A loop glutamate on the target, a chemosensory protein from Ditrysia, lay against the third heavy-chain loop (CDR-H3) of the starting antibody Fv. All structures and outcomes described here were computed, and none was measured in a laboratory.

Target sequence: MKIFLIFALALAACSAETYTTENDNFDITAVVADTEALRKLTNCFIDKGECDTVGAGFKEDLGEAVEQACKKCTDAQKHIFKHFIAGLKEKLPAENQAFRNKYDPQNKYFVALEEAVAKY

Starting design: VH: QVQLVQSGAEVKKPGASVKVSCKASGYTDANRAMHWVRQAPGQGLEWMGRIARDPSDVKYAPRLQDRVTMTRDTSTSTVYMELSSLRSEDTAVYYCARLDRNLQNYWGQGTTVTVSS VL: DVVMTQSPLSLPVTLGQPASISCKSSQSVLSEYNITMLNWFQQRPGQSPRRLIYEVSNRASGVPDRFSGSGSGTDFTLKISRVEAEDVGVYYCMQNLLVPWTFGQGTRLEIK

Backbone model:
Amino acid sequence: MKIFLIFALALAACSAETYTTENDNFDITAVVADTEALRKLTNCFIDKGECDTVGAGFKEDLGEAVEQACKKCTDAQKHIFKHFIAGLKEKLPAENQAFRNKYDPQNKYFVALEEAVAKY
Amino acid sequence: QVQLVQSGAEVKKPGASVKVSCKASGYTDANRAMHWVRQAPGQGLEWMGRIARDPSDVKYAPRLQDRVTMTRDTSTSTVYMELSSLRSEDTAVYYCARLDRNLQNYWGQGTTVTVSS
Amino acid sequence: DVVMTQSPLSLPVTLGQPASISCKSSQSVLSEYNITMLNWFQQRPGQSPRRLIYEVSNRASGVPDRFSGSGSGTDFTLKISRVEAEDVGVYYCMQNLLVPWTFGQGTRLEIK
């Protein structure tokens, strides 16, 4: 009885902190398929365009998420980040370089980030 | 849990400025974006603007943008809203709030600013 | 500016009965990402506002399930399935798609 209670409390205490989940249903596939939508979102992140509320919300966490290889991301957020990165590399090479320059200027984080989100 | 604690009530004359502070605690969210909303007596809510995590990233309501300045000090987790050239219609309760799309709802206790001659 | 129009502005309700508040936006608040940026706030007497609903129908943390939101396009509804004494206050819809963010005029809910 005590062992199961301690185990249950330990499981509850081991819940990892994650970023807020209100954007976890974001349809990244649709955004990546539309080059102009992807450009708008990326331009928000790199300070070259306006952010709407959704873009501003993602932007709040981007710096930390890149630096920590999405440690605090939910599975849905890792999926979103994986496809954003892949779409940016494929479709928007200039914006991809600007994104890397802003969020990883010393090229220290992106390999670990890409590995962390790869299977999502 | 994040708590938002605002500076105390202010009485000002027309033409003066007021600077209201809002200190966040509960450190995992302490330096996220902060919004300011005001409520004149007996009236509804008016969004004034937002300062992002990056202090240089501000957005103001167009009606107020020539009189409002929002700043922050990330080392103390404090956001400031300064409103200049005060008028009697600026008499209101001023709230700081987390109004991004978060699941959680955080508002300061409000700061009453009274502008009277 | 997006004008948010609430009805009714005054809503007397008998305890235990349902309440319904309408909000209309002057234009679409649907984002490019297919997210409808419509919120509901409650302000109890003498208190700061708190968010009840985000993205039309999602309850914020700690909000009882007697509160529900619905709607599409420019027409939105907040419902309280059974009004309790602590539900007295003013209810605001708010859009957060376009700057400036704008609130409705408020609906004052009172127990009759």

Numbering runs sequentially along each chain, and antibody residues are marked heavy or light. Besides that glutamate, target Glu22, the heavy chain met target Glu60 and Asp61, while the light chain covered target Lys40, Thr53 and a hydrophobic patch.

The first design changed heavy Leu103 to Arg (CDR-H3), light Glu55 to Met (CDR-L2) and light Leu97 to Asp (CDR-L3). The first two original residues had grazed the target's Glu22 loop, and the third target Thr53. Together the changes were predicted to hurt binding and were dropped. The arginine and methionine made only marginal contacts, the aspartate made no steady one, and light Glu32 came near target Asp52. Repulsion between those last two may have contributed, but no single change could be blamed.

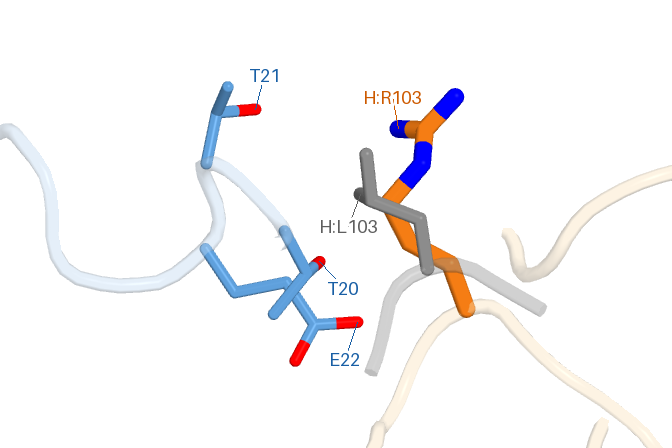
Heavy Leu103 to Arg beside target Thr20, Thr21 and Glu22, with the old side chain gray, the new one orange and target residues blue. Only one of the repeated predictions is pictured each time, with dashes for its possible hydrogen bonds; only those that persist from model to model count as bonds in the text.

The next design changed heavy Asp100 to Tyr in CDR-H3, where the aspartate had sat close to the like charge of target Glu22. There was reason to expect much stronger binding, and this became the running best. The tyrosine rested against target Thr20 and Glu22, probably both relieving repulsion and supplying a broad contact surface.

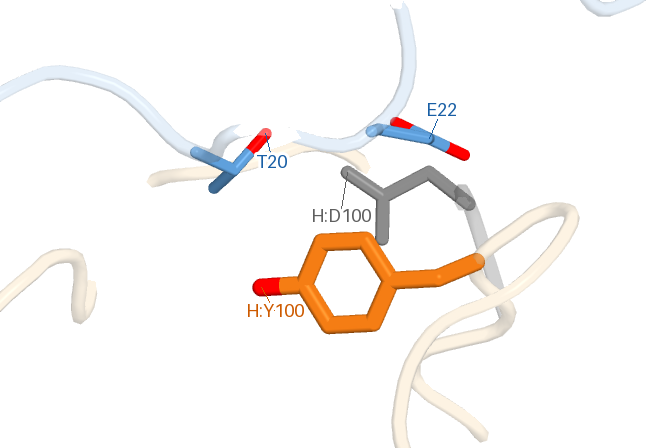
Heavy Asp100 to Tyr with target Thr20 and Glu22.

In CDR-L1, light Met37 to Gly removed a side chain that had brushed target Thr53 and Val54. Predicted binding hardly moved, and the methionine was kept. Glycine made no steady contact, heavy Arg101 shifted from target Thr53 to Val54, and light Asn96 lost its backbone hydrogen bond to target Thr53. The methionine apparently contributed little.

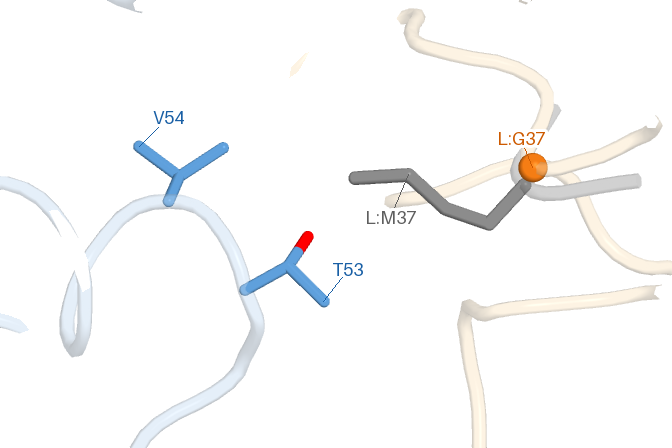
Light Met37 to Gly with target Thr53 and Val54.

Light Leu97 to Val shortened a CDR-L3 residue that had lain at the edge of target Asp52 and Thr53. The prediction classed this design as affinity-neutral, and it was not adopted. Valine had no persistent contact, while light Met37 settled against target Thr53. The leucine's faint contacts seemed dispensable.

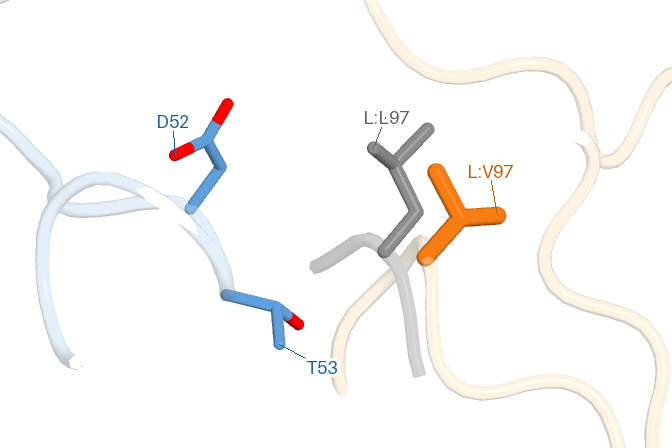
Light Leu97 to Val with target Asp52 and Thr53.

Heavy Tyr100 to Ala took away the ring lying against target Thr20 and Glu22. Computed affinity worsened, so the tyrosine stayed. Alanine scarcely reached target Glu22, and heavy Arg32 lost a salt bridge to that residue. Since alanine is also uncharged, the tyrosine probably offered more than relief from repulsion.

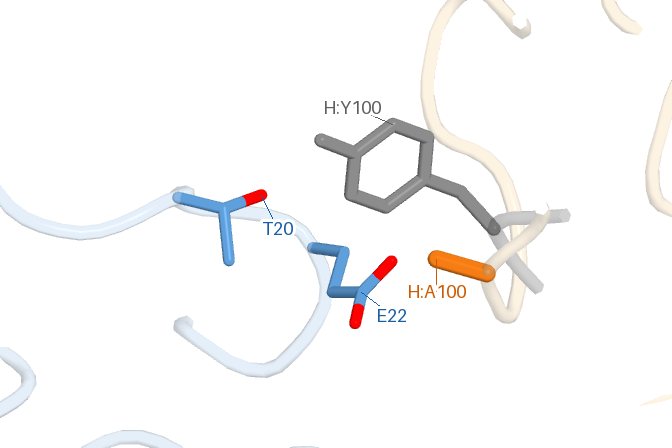
Heavy Tyr100 to Ala with target Thr20 and Glu22.

Light Glu32 to Val replaced a CDR-L1 residue that had leaned on target Lys40 and formed a salt bridge with it. The change was predicted to help binding and joined heavy Tyr100 in the running best. Valine fitted against target Ala37 and Lys40, and neighbouring light Tyr33 gained contact with target Ala37 and a hydrogen bond to the backbone of target Leu41. Heavy Arg101 exchanged a hydrogen bond to the target Glu22 backbone for one to target Asn25. Nonpolar packing on this helix may have been worth more than the ion pair.

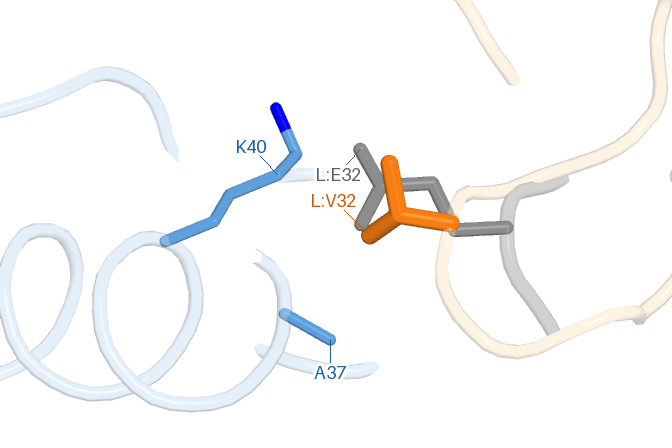
Light Glu32 to Val with target Ala37 and Lys40.

In CDR-H1, heavy Arg32 was changed to Asn. The arginine had formed salt bridges with target Glu22 and Asp61, hydrogen-bonded to the backbone of target Gly57 and lain against target Glu60. Much weaker binding was expected, and the arginine was retained. Asparagine merely skimmed target Thr20, and several surrounding contacts rearranged. A short, neutral side chain presumably could neither span the two acidic regions nor offset their charge.

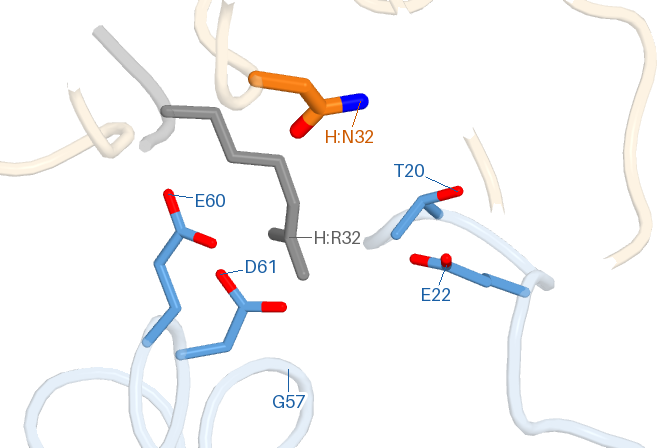
Heavy Arg32 to Asn with target Thr20, Glu22, Gly57, Glu60 and Asp61.

Another design combined heavy Tyr100 to Gly, light Val32 to Ile and, in CDR-L3, light Trp101 to Phe. On the target, the tyrosine had covered Thr20 and Glu22, the valine had met Ala37 and Lys40, and the tryptophan had grazed Thr53. This combination hurt modelled binding and was set aside. Both light-chain replacements preserved the earlier contacts, whereas glycine only brushed target Thr53 and heavy Arg32 lost its bridge to target Glu22. Loss of the tyrosine was the likeliest cause, although this design did not isolate it.

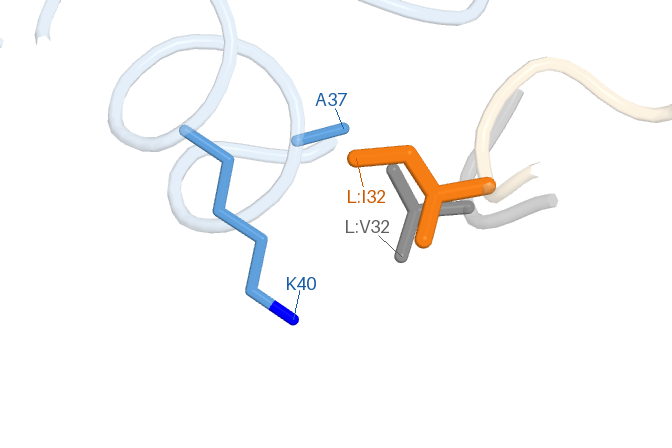
Light Val32 to Ile with target Ala37 and Lys40.

Heavy Thr28 to Glu (CDR-H1), heavy Tyr100 to Gln and light Trp101 to Leu were then made together. The original residues had touched target Glu17, target Thr20 and Glu22, and, faintly, target Thr53, respectively. The set was classed as affinity-reducing in the prediction and was discarded. Glutamine kept contact with target Glu22 but not Thr20, and the other two had no steady partner. Reduced packing or an acid placed near target Glu17 could each have contributed.

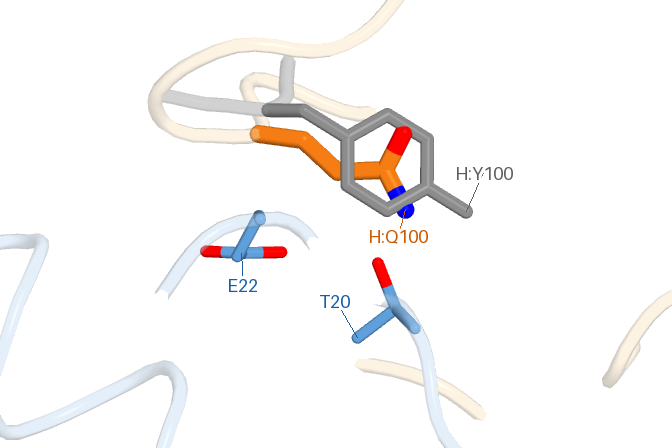
Heavy Tyr100 to Gln with target Thr20 and Glu22.

In CDR-H2, heavy Asp57 to Pro replaced the salt-bridge partner of target Lys59. Predicted affinity fell, and the running best stood. Proline made no lasting contact. Heavy Arg32 lost its hold on target Gly57 and Glu60, although heavy Ala52 and Arg53 gained packing against target Glu60. The cost may have come from the missing charge, from proline's constraint on the loop, or from both.

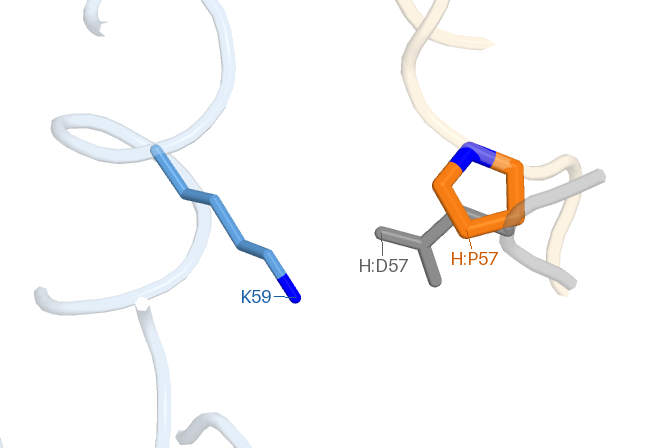
Heavy Asp57 to Pro with target Lys59.

Heavy Asp57 to Glu lengthened the same partner of target Lys59. The change was predicted to be neutral for binding and was not carried forward. Glutamate kept the salt bridge and added packing against the lysine, but approached the like charge of target Asp47, so the effects may have cancelled.

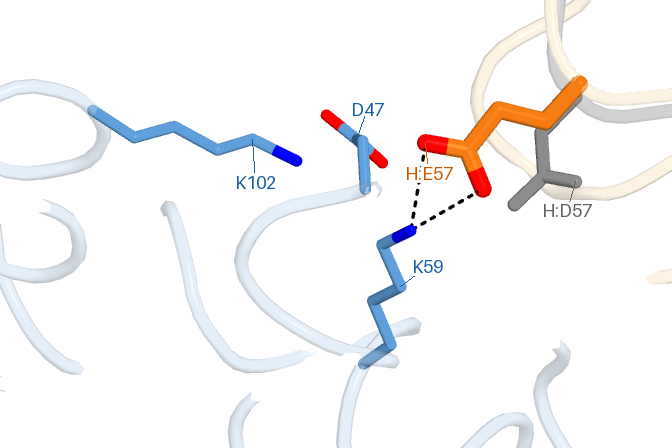
Heavy Asp57 to Glu with target Asp47, Lys59 and Lys102.

The next design changed heavy Asn102 to Thr in CDR-H3, with light Leu98 to Gly and light Trp101 to Phe in CDR-L3. The asparagine had lain against target Glu22 and hydrogen-bonded to its backbone, the leucine had lacked a steady contact, and the tryptophan had grazed target Thr53. There was reason to expect stronger binding, and all three entered the running best. Threonine kept the hydrogen bond, glycine and phenylalanine touched the target only lightly, and heavy Arg101 lost some packing. The backbone of light Leu97, however, gained hydrogen bonds to target Thr53. A flexible glycine next door may have let the loop approach, but the individual contributions were not separated.

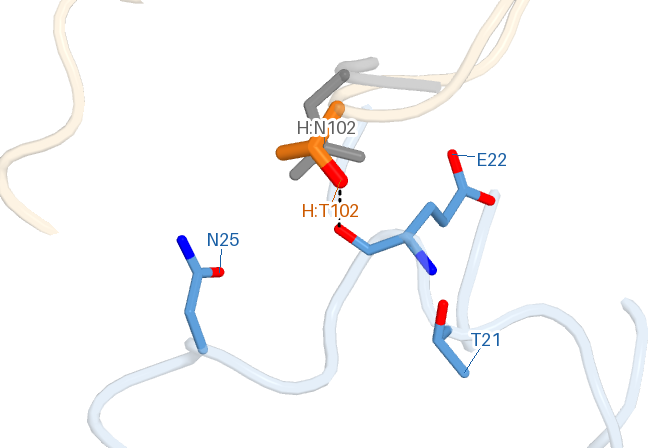
Heavy Asn102 to Thr with target Thr21, Glu22 and Asn25.

Heavy Lys59 to Arg altered a CDR-H2 residue with no steady target contact in the running best. Modelled binding was essentially unchanged, and the lysine remained. Arginine formed a salt bridge with target Glu50, which suggested that an ion pair at this spot was worth little.

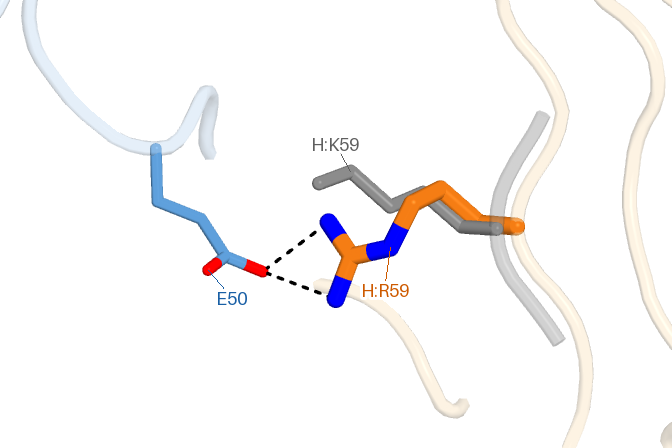
Heavy Lys59 to Arg with target Glu50.

Light Leu97 to Thr changed the residue whose backbone now bonded to target Thr53. The design was classed as neutral for predicted affinity, and the leucine was kept. Threonine made the same hydrogen bonds, consistent with an interaction that depended on the main chain.

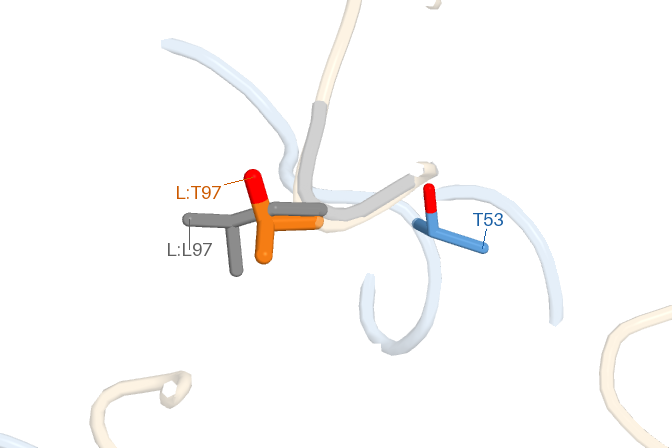
Light Leu97 to Thr with target Thr53.

Heavy Tyr100 to Thr put a small polar residue in place of the ring covering target Thr20 and Glu22. Computed affinity worsened, and the tyrosine was retained. Threonine hardly reached target Glu22, which also lost its salt bridge with heavy Arg32 and its hydrogen bond from the heavy Arg101 backbone. The ring may therefore have helped to position its neighbours.

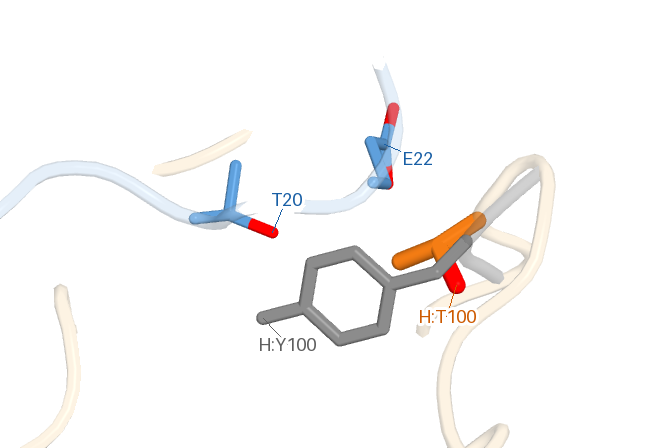
Heavy Tyr100 to Thr with target Thr20 and Glu22.

The best design overall carried heavy Asp100 to Tyr, heavy Asn102 to Thr, light Glu32 to Val, light Leu98 to Gly and light Trp101 to Phe. Its predicted binding was far better than that of the start, and its interface was modelled with confidence.

Final design: VH: QVQLVQSGAEVKKPGASVKVSCKASGYTDANRAMHWVRQAPGQGLEWMGRIARDPSDVKYAPRLQDRVTMTRDTSTSTVYMELSSLRSEDTAVYYCARLYRTLQNYWGQGTTVTVSS VL: DVVMTQSPLSLPVTLGQPASISCKSSQSVLSVYNITMLNWFQQRPGQSPRRLIYEVSNRASGVPDRFSGSGSGTDFTLKISRVEAEDVGVYYCMQNLGVPFTFGQGTRLEIK

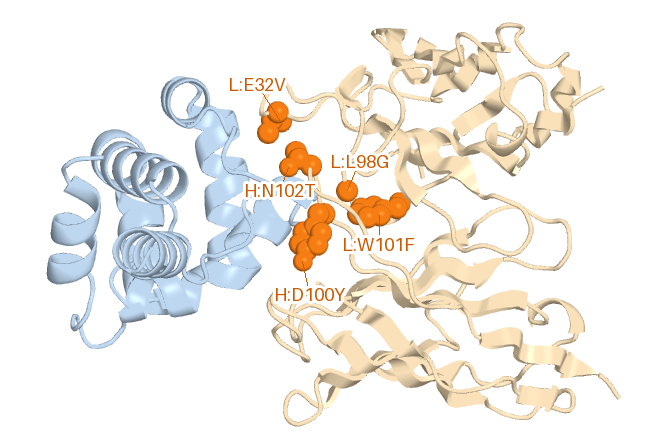
The final complex, with the target pale blue, the antibody pale orange and the side chains that differ from the start as orange spheres.

Against this target, the predictions favored tyrosine at heavy 100, lying on target Thr20 and Glu22, and the long, positive arginine at heavy 32, linking target Glu22 and Asp61. They also favored a small nonpolar residue at light 32 beside target Ala37 and Lys40, and an acid of either length at heavy 57 opposite target Lys59. Heavy Thr102, light Gly98 and light Phe101 were favored as a group, accompanied by backbone hydrogen bonds to target Thr53. Heavy Arg101 on the target's Glu22 loop and light Tyr33 on target Phe26, Val31, Leu41 and Val54 made extensive contacts but were never varied. Light 37, light 97 and heavy 59 tolerated the single changes tried without gain. The predictions argued against aspartate or a small residue at heavy 100, a short neutral residue at heavy 32 and proline at heavy 57.